Substitutions in an antibody Fv modeled against CEP97

The starting design is an antibody Fv whose heavy chain (HC) makes most of the contacts with centrosomal protein CEP97, with the light chain (LC) alongside. All structures are models, and every effect on binding is a prediction drawn from them.

Target: MKRKKVETDVLNLSGQNLNRIQLPLNLDPTTIILDKNNISKIENLQKCLNLKQLSVAGNRLVRMNGVSNLTNLTVLNLPNNSIVSIEGLKDLTSLAWLNLSGNSIKAIENLSGSINLRHLDLSDNSVSTLTDISNLQNLRTFLLHGNIITSLRTIPPCLPHSLCIFSLAENEILDMNEVAYLSCLPNLEQLSLMNNPCVLMTASTPYPF

Starting design: VH: EVQLVESGGGLVQPGGSLRLSCAASGFTLGGFSMHWVRQAPGKGLEWVGLIYPEFDSEIYDPKFQDRATISADNSKNTAYLQMNSLRAEDTAVYYCARSEYRALAYWGQGTLVTVSS VL: DIQMTQSPSSLSASVGDRVTITCRASRDVMKFLNWYQQKPGKAPKVLIYYISKLYEGVPSRFSGSGSGTDYTLTISSLQPEDFATYYCLQSLKRPWTFGQGTKVEIK

Structure prediction before any mutation:
């Protein structure tokens, strides 16, 4: 009986004009890269029990729910798709790194089980308000640049104190006094508000960073 | 003063590749999105994609995703557009631009790419 | 994708005329509608952002209006230097999409 797996293998199928995910027989990779194809659905991965890293960047995804059985994932890279909602993460308790930049997400939701998340990239979506993610106590990097956030008033209770890097570049924040709401974040090392109306209206004044 | 200078255009064979540069001066790339826009002769403007150089985060029009790569080198204050598998339809002037208020506020003068056998 | 349709495709007008160019979006683009001017052989130049806000240095004869899906660029008194092609751009959602352009010719 053959149970020998190809351990720690990277399966890279990027740029092959694929319309569907289909894997070679008897391959059990720890990393799958499917970037720059025409894939519209995450499927046919249920037997990849050792999968730790999945990348499906630059495809045609509208939903991400097909990841829900990949319970050993630590890295999920789904930028530059058309994903409309965050979903399928409930049982991905090992997830440490999530990139959903360049999608069509309007709401920060369904992250409450992602307690090991250290990096969250939601840049260039359509997020207008922050929701409570304070339970993500390992989160160090949160990228929200290129969204449509207008106010920081609700942010201190919504953000975990672990946060070190926070980008709000190219949002719609009008009032520089809103920056004061972030002073309660004890570990914040890098903050970007560049290219918001509040900074552009005061362009002659140096920004603290 | 803000300046953007594109370079790297020229004549390319069909199926070939080209790398365009957008050298920025008068500002640091970080914090701004840098855009590529093209215009075929006698035609309108077409958005190709963008990069946020501080975060190395890129977004593309889907029609270019399979053959375009936008990148930046912060030490050279320069953004790049790599195009592969070029076709005659890719003949255009290629502009880079910096956005403000979600508008393309600063433009380079463009670099012409001609795809012809 | 959000489609942007400009009208007219071209027009001719005399110096001093009021010129109106329209842009219709396939869906609401909120405040993220901007206008550009392009002269032959030159790069585009931003005129208006946030529907109606004039960019620095743009003459006050230019104005923008609209809401929902219908937007208008108005030149209140056409000047000889306004001979150009004009484009709208929606920048709410990627891909960012331009209108087809409107060529303004001076009689």

Numbering is sequential along each chain, and residues without an HC or LC prefix belong to the target. CDR-H2 lies across the strand residues Leu143 and Ser167 and the adjoining loops, while CDR-H3 reaches the helical Pro197 and Leu200. HC Ser33 and HC Ser99 hydrogen-bond to Glu170, and LC Lys31, LC Phe32 and LC Tyr50 surround Glu172. Each trial is compared with the template, the best design so far.

1. HC E100Y is predicted to be neutral. The new CDR-H3 tyrosine rests against Met201, whereas the glutamate lay against Leu200. Neighboring contacts rearrange, and hydrogen bonds to Asn195 and Gly146 are lost, possibly offsetting the new packing. The template stays.

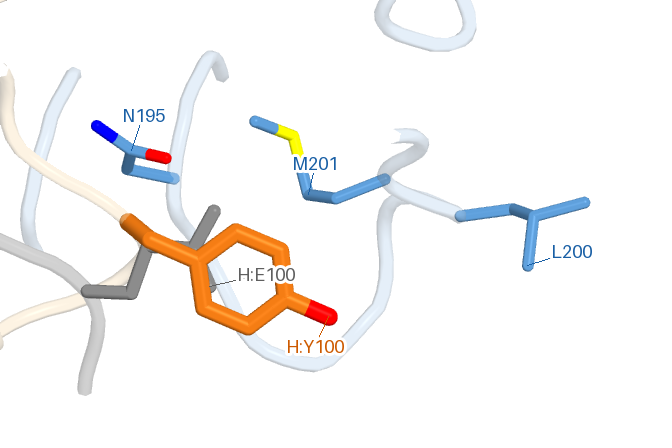
HC E100Y near Asn195, Leu200 and Met201, with the old side chain gray, the new one orange and target residues blue. Here and below, any dashes link polar atoms that lie close in one sampled model; the description keeps to bonds found in a majority of the models.

2. LC Y50F is predicted to be strongly deleterious. The substitution removes only the hydroxyl through which this CDR-L2 tyrosine hydrogen-bonds to Glu172. No reliable binding pose emerges, suggesting that the carboxylate needs this donor.

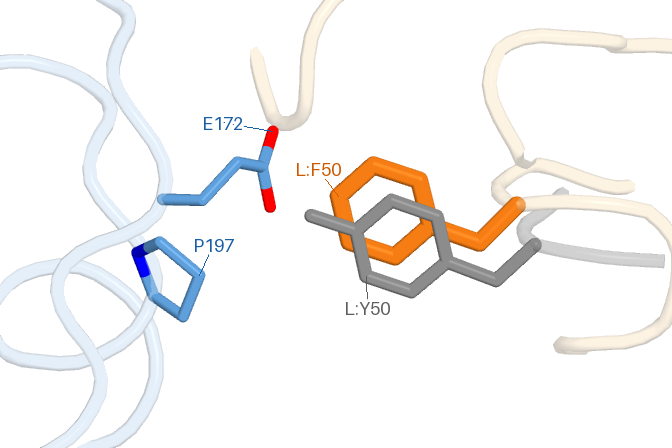
LC Y50F with Glu172 and Pro197.

3. For HC Y101E, the predicted effect is strongly deleterious. The tyrosine covers Pro197 and Leu200, and with glutamate the Fv cannot be placed with confidence. A charge is probably a poor match for this nonpolar patch.

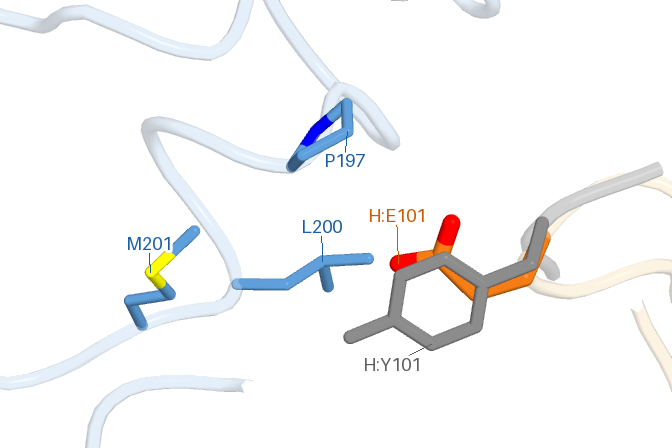
HC Y101E with Pro197, Leu200 and Met201.

4. HC E58I/S99R is predicted to be beneficial and becomes the template. HC Arg99 replaces the serine's hydrogen bond to Glu170 with a salt bridge, packing and a bond to that residue's backbone, while still bonding to Asn195. HC Ile58 keeps the glutamate's main-chain bond to Asn80. Contacts with Pro197 and Gly146 lapse. Charge pairing is a plausible source of the gain, but neither substitution is tested alone.

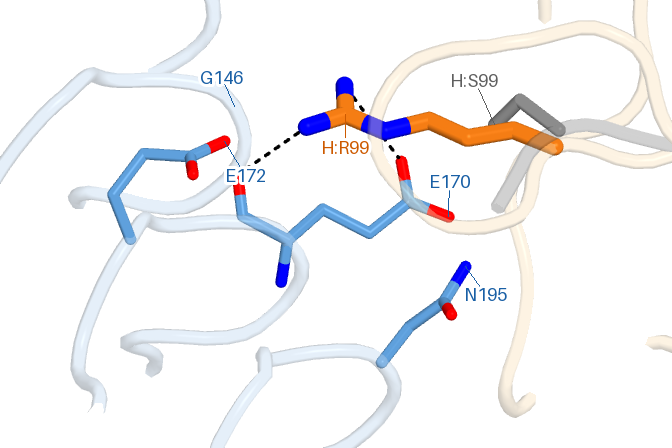
HC S99R with Gly146, Glu170, Glu172 and Asn195.

5. HC Y101L is predicted to be beneficial. In the template, the tyrosine packs only against Leu200; leucine reaches Pro197, Leu200 and Met201 and bonds through its backbone to Asn195. The compact aliphatic group seems to fit this patch better, although HC Arg99 loses its bond to the Glu170 backbone and LC Arg94 its salt bridge with Asp124. Leucine is carried forward.

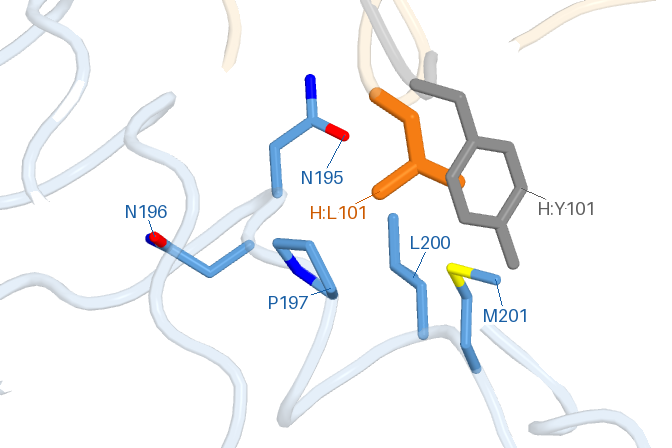
HC Y101L with Asn195, Asn196, Pro197, Leu200 and Met201.

6. A neutral effect is predicted for HC F32Y. Either ring lies against Met194 from CDR-H1, and the added hydroxyl finds no partner on the target. The template is unchanged.

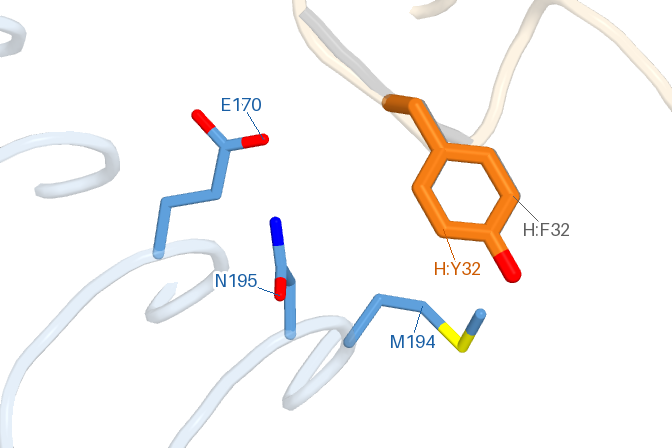
HC F32Y with Glu170, Met194 and Asn195.

7. HC L101N is predicted to be strongly deleterious. Asparagine only grazes Asn195 and Leu200, giving up the leucine's packing and backbone bond. New contacts elsewhere, including those of CDR-H2 with Ser192, do not compensate. Since the two residues are similar in size, polarity is the likely problem.

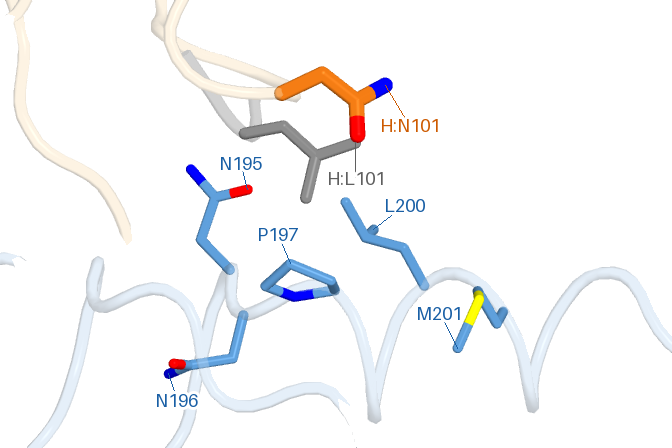
HC L101N with Asn195, Asn196, Pro197, Leu200 and Met201.

8. The prediction for HC S33M is strongly deleterious. Serine bonds to Glu170 through both side chain and backbone, whereas methionine merely presses against Glu170 and His145. The pose shifts, and CDR-H2 and its flanking framework lose contacts with His145, Ser101 and Asn80, despite gains by CDR-H3. The site appears too tight for a long side chain.

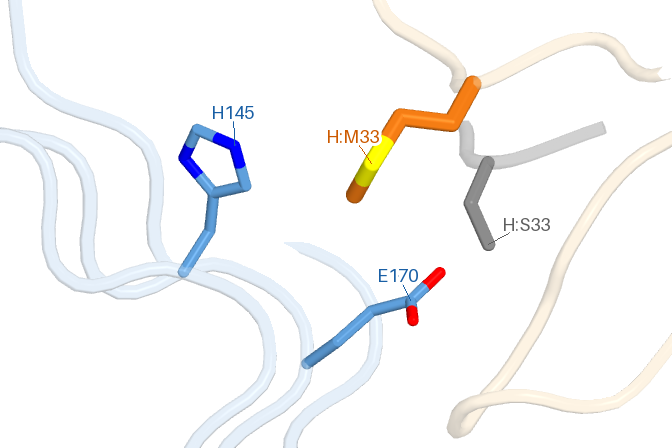
HC S33M with His145 and Glu170.

9. LC K93E is predicted to be beneficial and enters the template. This CDR-L3 position is peripheral: lysine brushes Ser104, and glutamate brushes Ser126. Direct contacts do not explain the gain, though the change in charge may contribute.

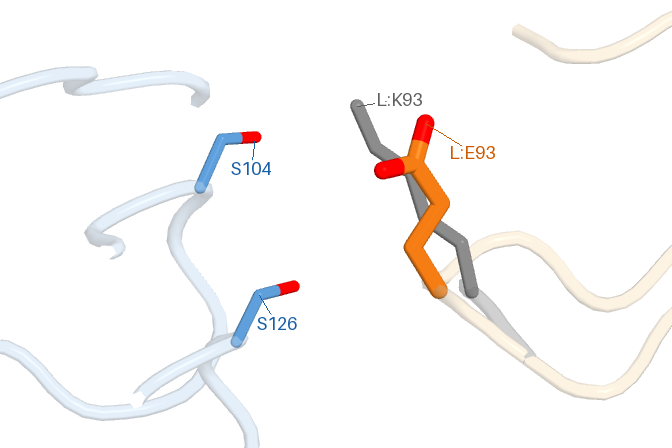
LC K93E with Ser104 and Ser126.

10. HC F32Y/S57T with LC Y49H is predicted to be beneficial, and all three are carried forward. HC Tyr32 still lies against Met194, HC Thr57 retains the serine's hydrogen bond and packing with His145, and the LC framework position 49 makes no stable contact with either side chain. The contacts leave the gain unexplained. HC F32Y alone was neutral earlier, which hints at the other substitutions or the combination.

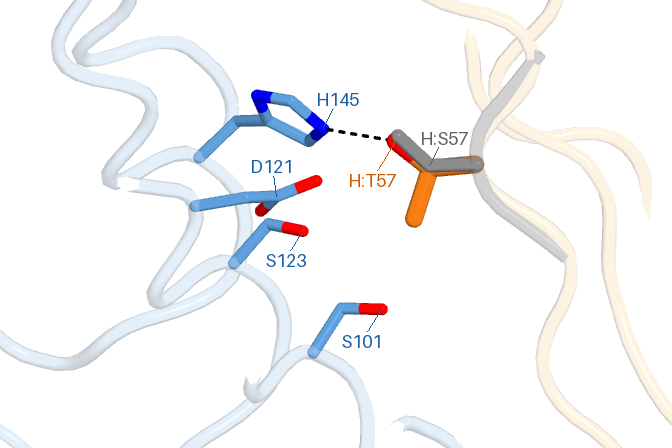
HC S57T with Ser101, Asp121, Ser123 and His145.

11. HC T57Y/R102K is predicted to be strongly deleterious. In the template, HC Thr57 bonds to His145, while HC Arg102 bonds to the Asn147 backbone and forms a salt bridge with Glu172. The variant yields no dependable pose. Tyrosine may crowd His145, or lysine may fail to span both of arginine's partners; the trial cannot separate these effects.

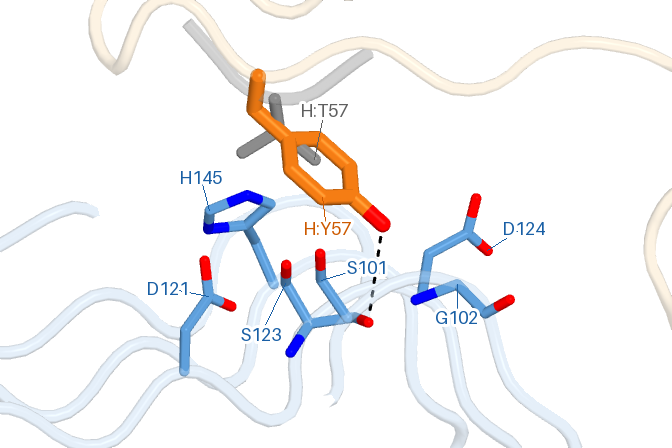
HC T57Y with Ser101, Gly102, Asp121, Ser123, Asp124 and His145.

12. A strongly deleterious effect is predicted for HC F55I. The CDR-H2 phenylalanine spreads over Leu143, His145, Ile165, Ser167 and Gln190. Isoleucine keeps only His145, and HC Glu54 loses its bond to Gln190. Hydrophobicity alone seems insufficient on these strands, which probably need the breadth of a ring.

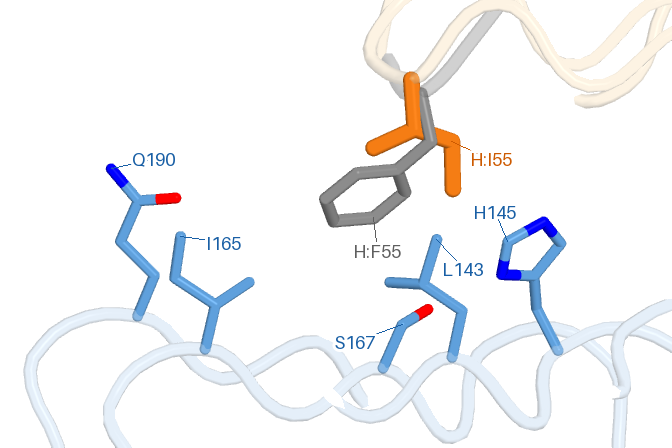
HC F55I with Leu143, His145, Ile165, Ser167 and Gln190.

13. HC Y32E/S33G is predicted to be deleterious. HC Glu32 gives up the ring's packing on Met194 and brings a negative charge near Glu170. HC Gly33 keeps the backbone bond to Glu170 but lacks the serine hydroxyl. HC Arg99 also loses its bond to Asn195. Either substitution could account for the decline.

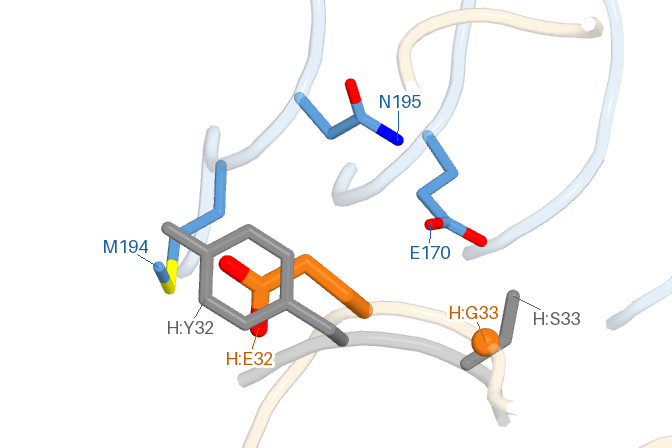
HC Y32E/S33G with Glu170, Met194 and Asn195.

14. LC E93N is predicted to be neutral, so glutamate stays. Asparagine turns a glancing contact with Ser126 into a hydrogen bond without evident benefit. Because an uncharged residue does about as well, the gain in trial 9 may reflect removal of lysine more than addition of an acid.

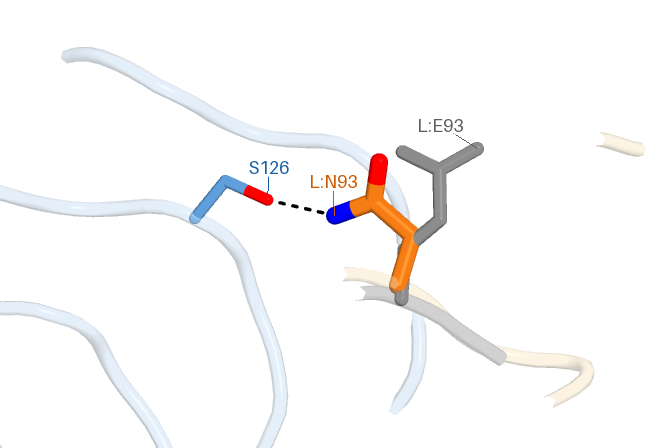
LC E93N with Ser126.

15. For HC E54D/L101G, the prediction is deleterious. The shorter HC Asp54 no longer reaches Gln190, and HC Gly101 loses the leucine's backbone bond to Asn195 and its packing against Asn196, Pro197 and Leu200. HC Phe55 also slips off Ile165 and Gln190. Both substitutions remove contacts, and their shares are unresolved.

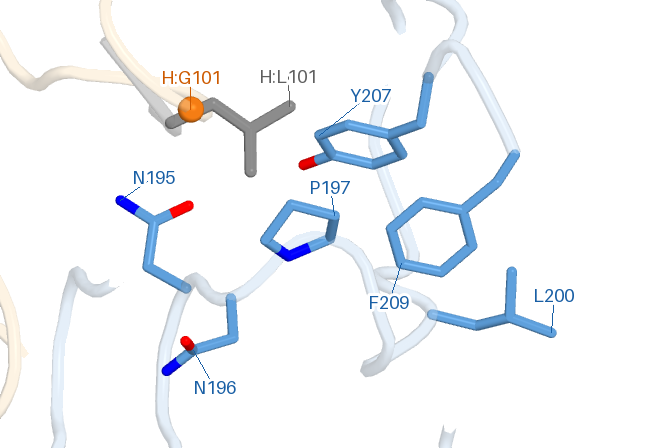
HC L101G with Asn195, Asn196, Pro197, Leu200, Tyr207 and Phe209.

16. HC Y52L/I59N with LC R94Y is predicted to be deleterious. HC Leu52 keeps the tyrosine's contact with His145 but loses Ala169 and Glu170. HC Asn59 makes only slight contact where isoleucine sat against Ser101, Gly102 and Asp124. LC Tyr94 leans on Asp124, abandoning arginine's hydrogen bonds to the backbones of Asn80, Asn81 and Gly102. The decline cannot be assigned to any one substitution.

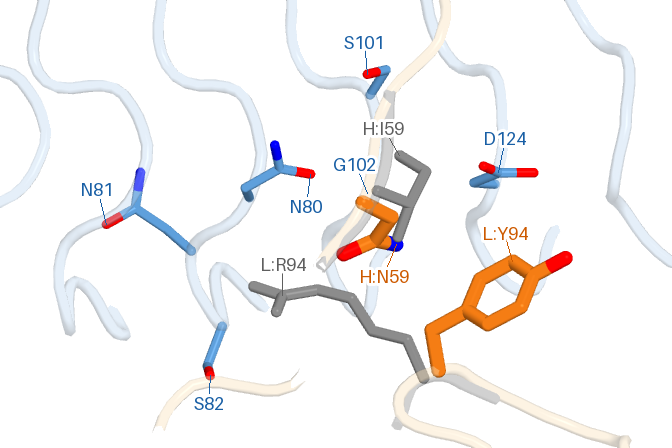
LC R94Y and HC I59N with Asn80, Asn81, Ser82, Ser101, Gly102 and Asp124.

17. LC K53N is predicted to be neutral. The CDR-L2 lysine lies against Phe209, while asparagine only skims Tyr207, Pro208 and Phe209. Packing on this end of the target appears to add little, and the template is retained.

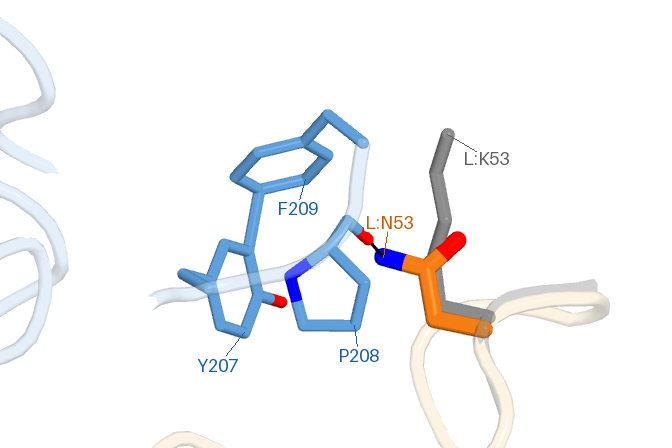
LC K53N with Tyr207, Pro208 and Phe209.

The best design is the template from trial 10, carrying HC F32Y/S57T/E58I/S99R/Y101L and LC Y49H/K93E. Its interface is modeled with confidence, and it is predicted to be a large improvement on the start.

Final design: VH: EVQLVESGGGLVQPGGSLRLSCAASGFTLGGYSMHWVRQAPGKGLEWVGLIYPEFDTIIYDPKFQDRATISADNSKNTAYLQMNSLRAEDTAVYYCARRELRALAYWGQGTLVTVSS VL: DIQMTQSPSSLSASVGDRVTITCRASRDVMKFLNWYQQKPGKAPKVLIHYISKLYEGVPSRFSGSGSGTDYTLTISSLQPEDFATYYCLQSLERPWTFGQGTKVEIK

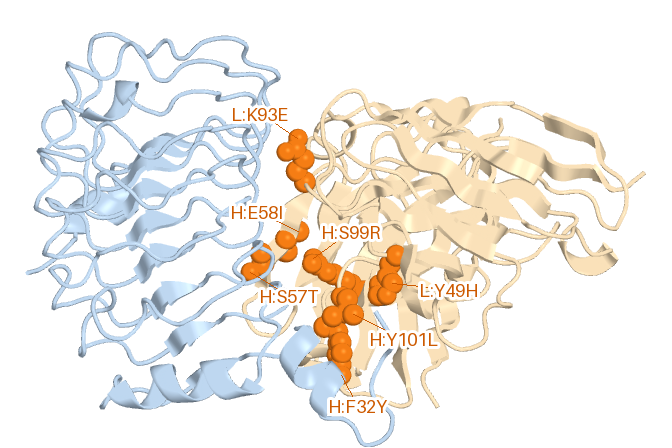
The final complex, with the target pale blue, the binder pale orange and side chains that differ from the start as orange spheres.

The predictions favor a binder that covers two largely nonpolar patches and supplies partners for two glutamates. The strands around Leu143 and Ile165 suit an aromatic ring at HC 55, and Pro197 and Leu200 suit leucine at HC 101. Glu170 is served by the small hydroxyl of HC Ser33 and by HC Arg99, and Glu172 by the hydroxyl of LC Tyr50 and by HC Arg102.

The evidence for both arginines comes from combined substitutions, as does the support for a ring at HC 32 and HC 52, glutamate at HC 54, a small hydroxyl-bearing residue at HC 57, isoleucine at HC 59 and arginine at LC 94. HC 100 and LC 53 tolerate the replacements tried, and LC 93 does better with glutamate or asparagine than with lysine. The models most clearly disfavor glutamate or asparagine at HC 101, bulk at HC 33, loss of the ring at HC 55 and loss of the hydroxyl at LC 50.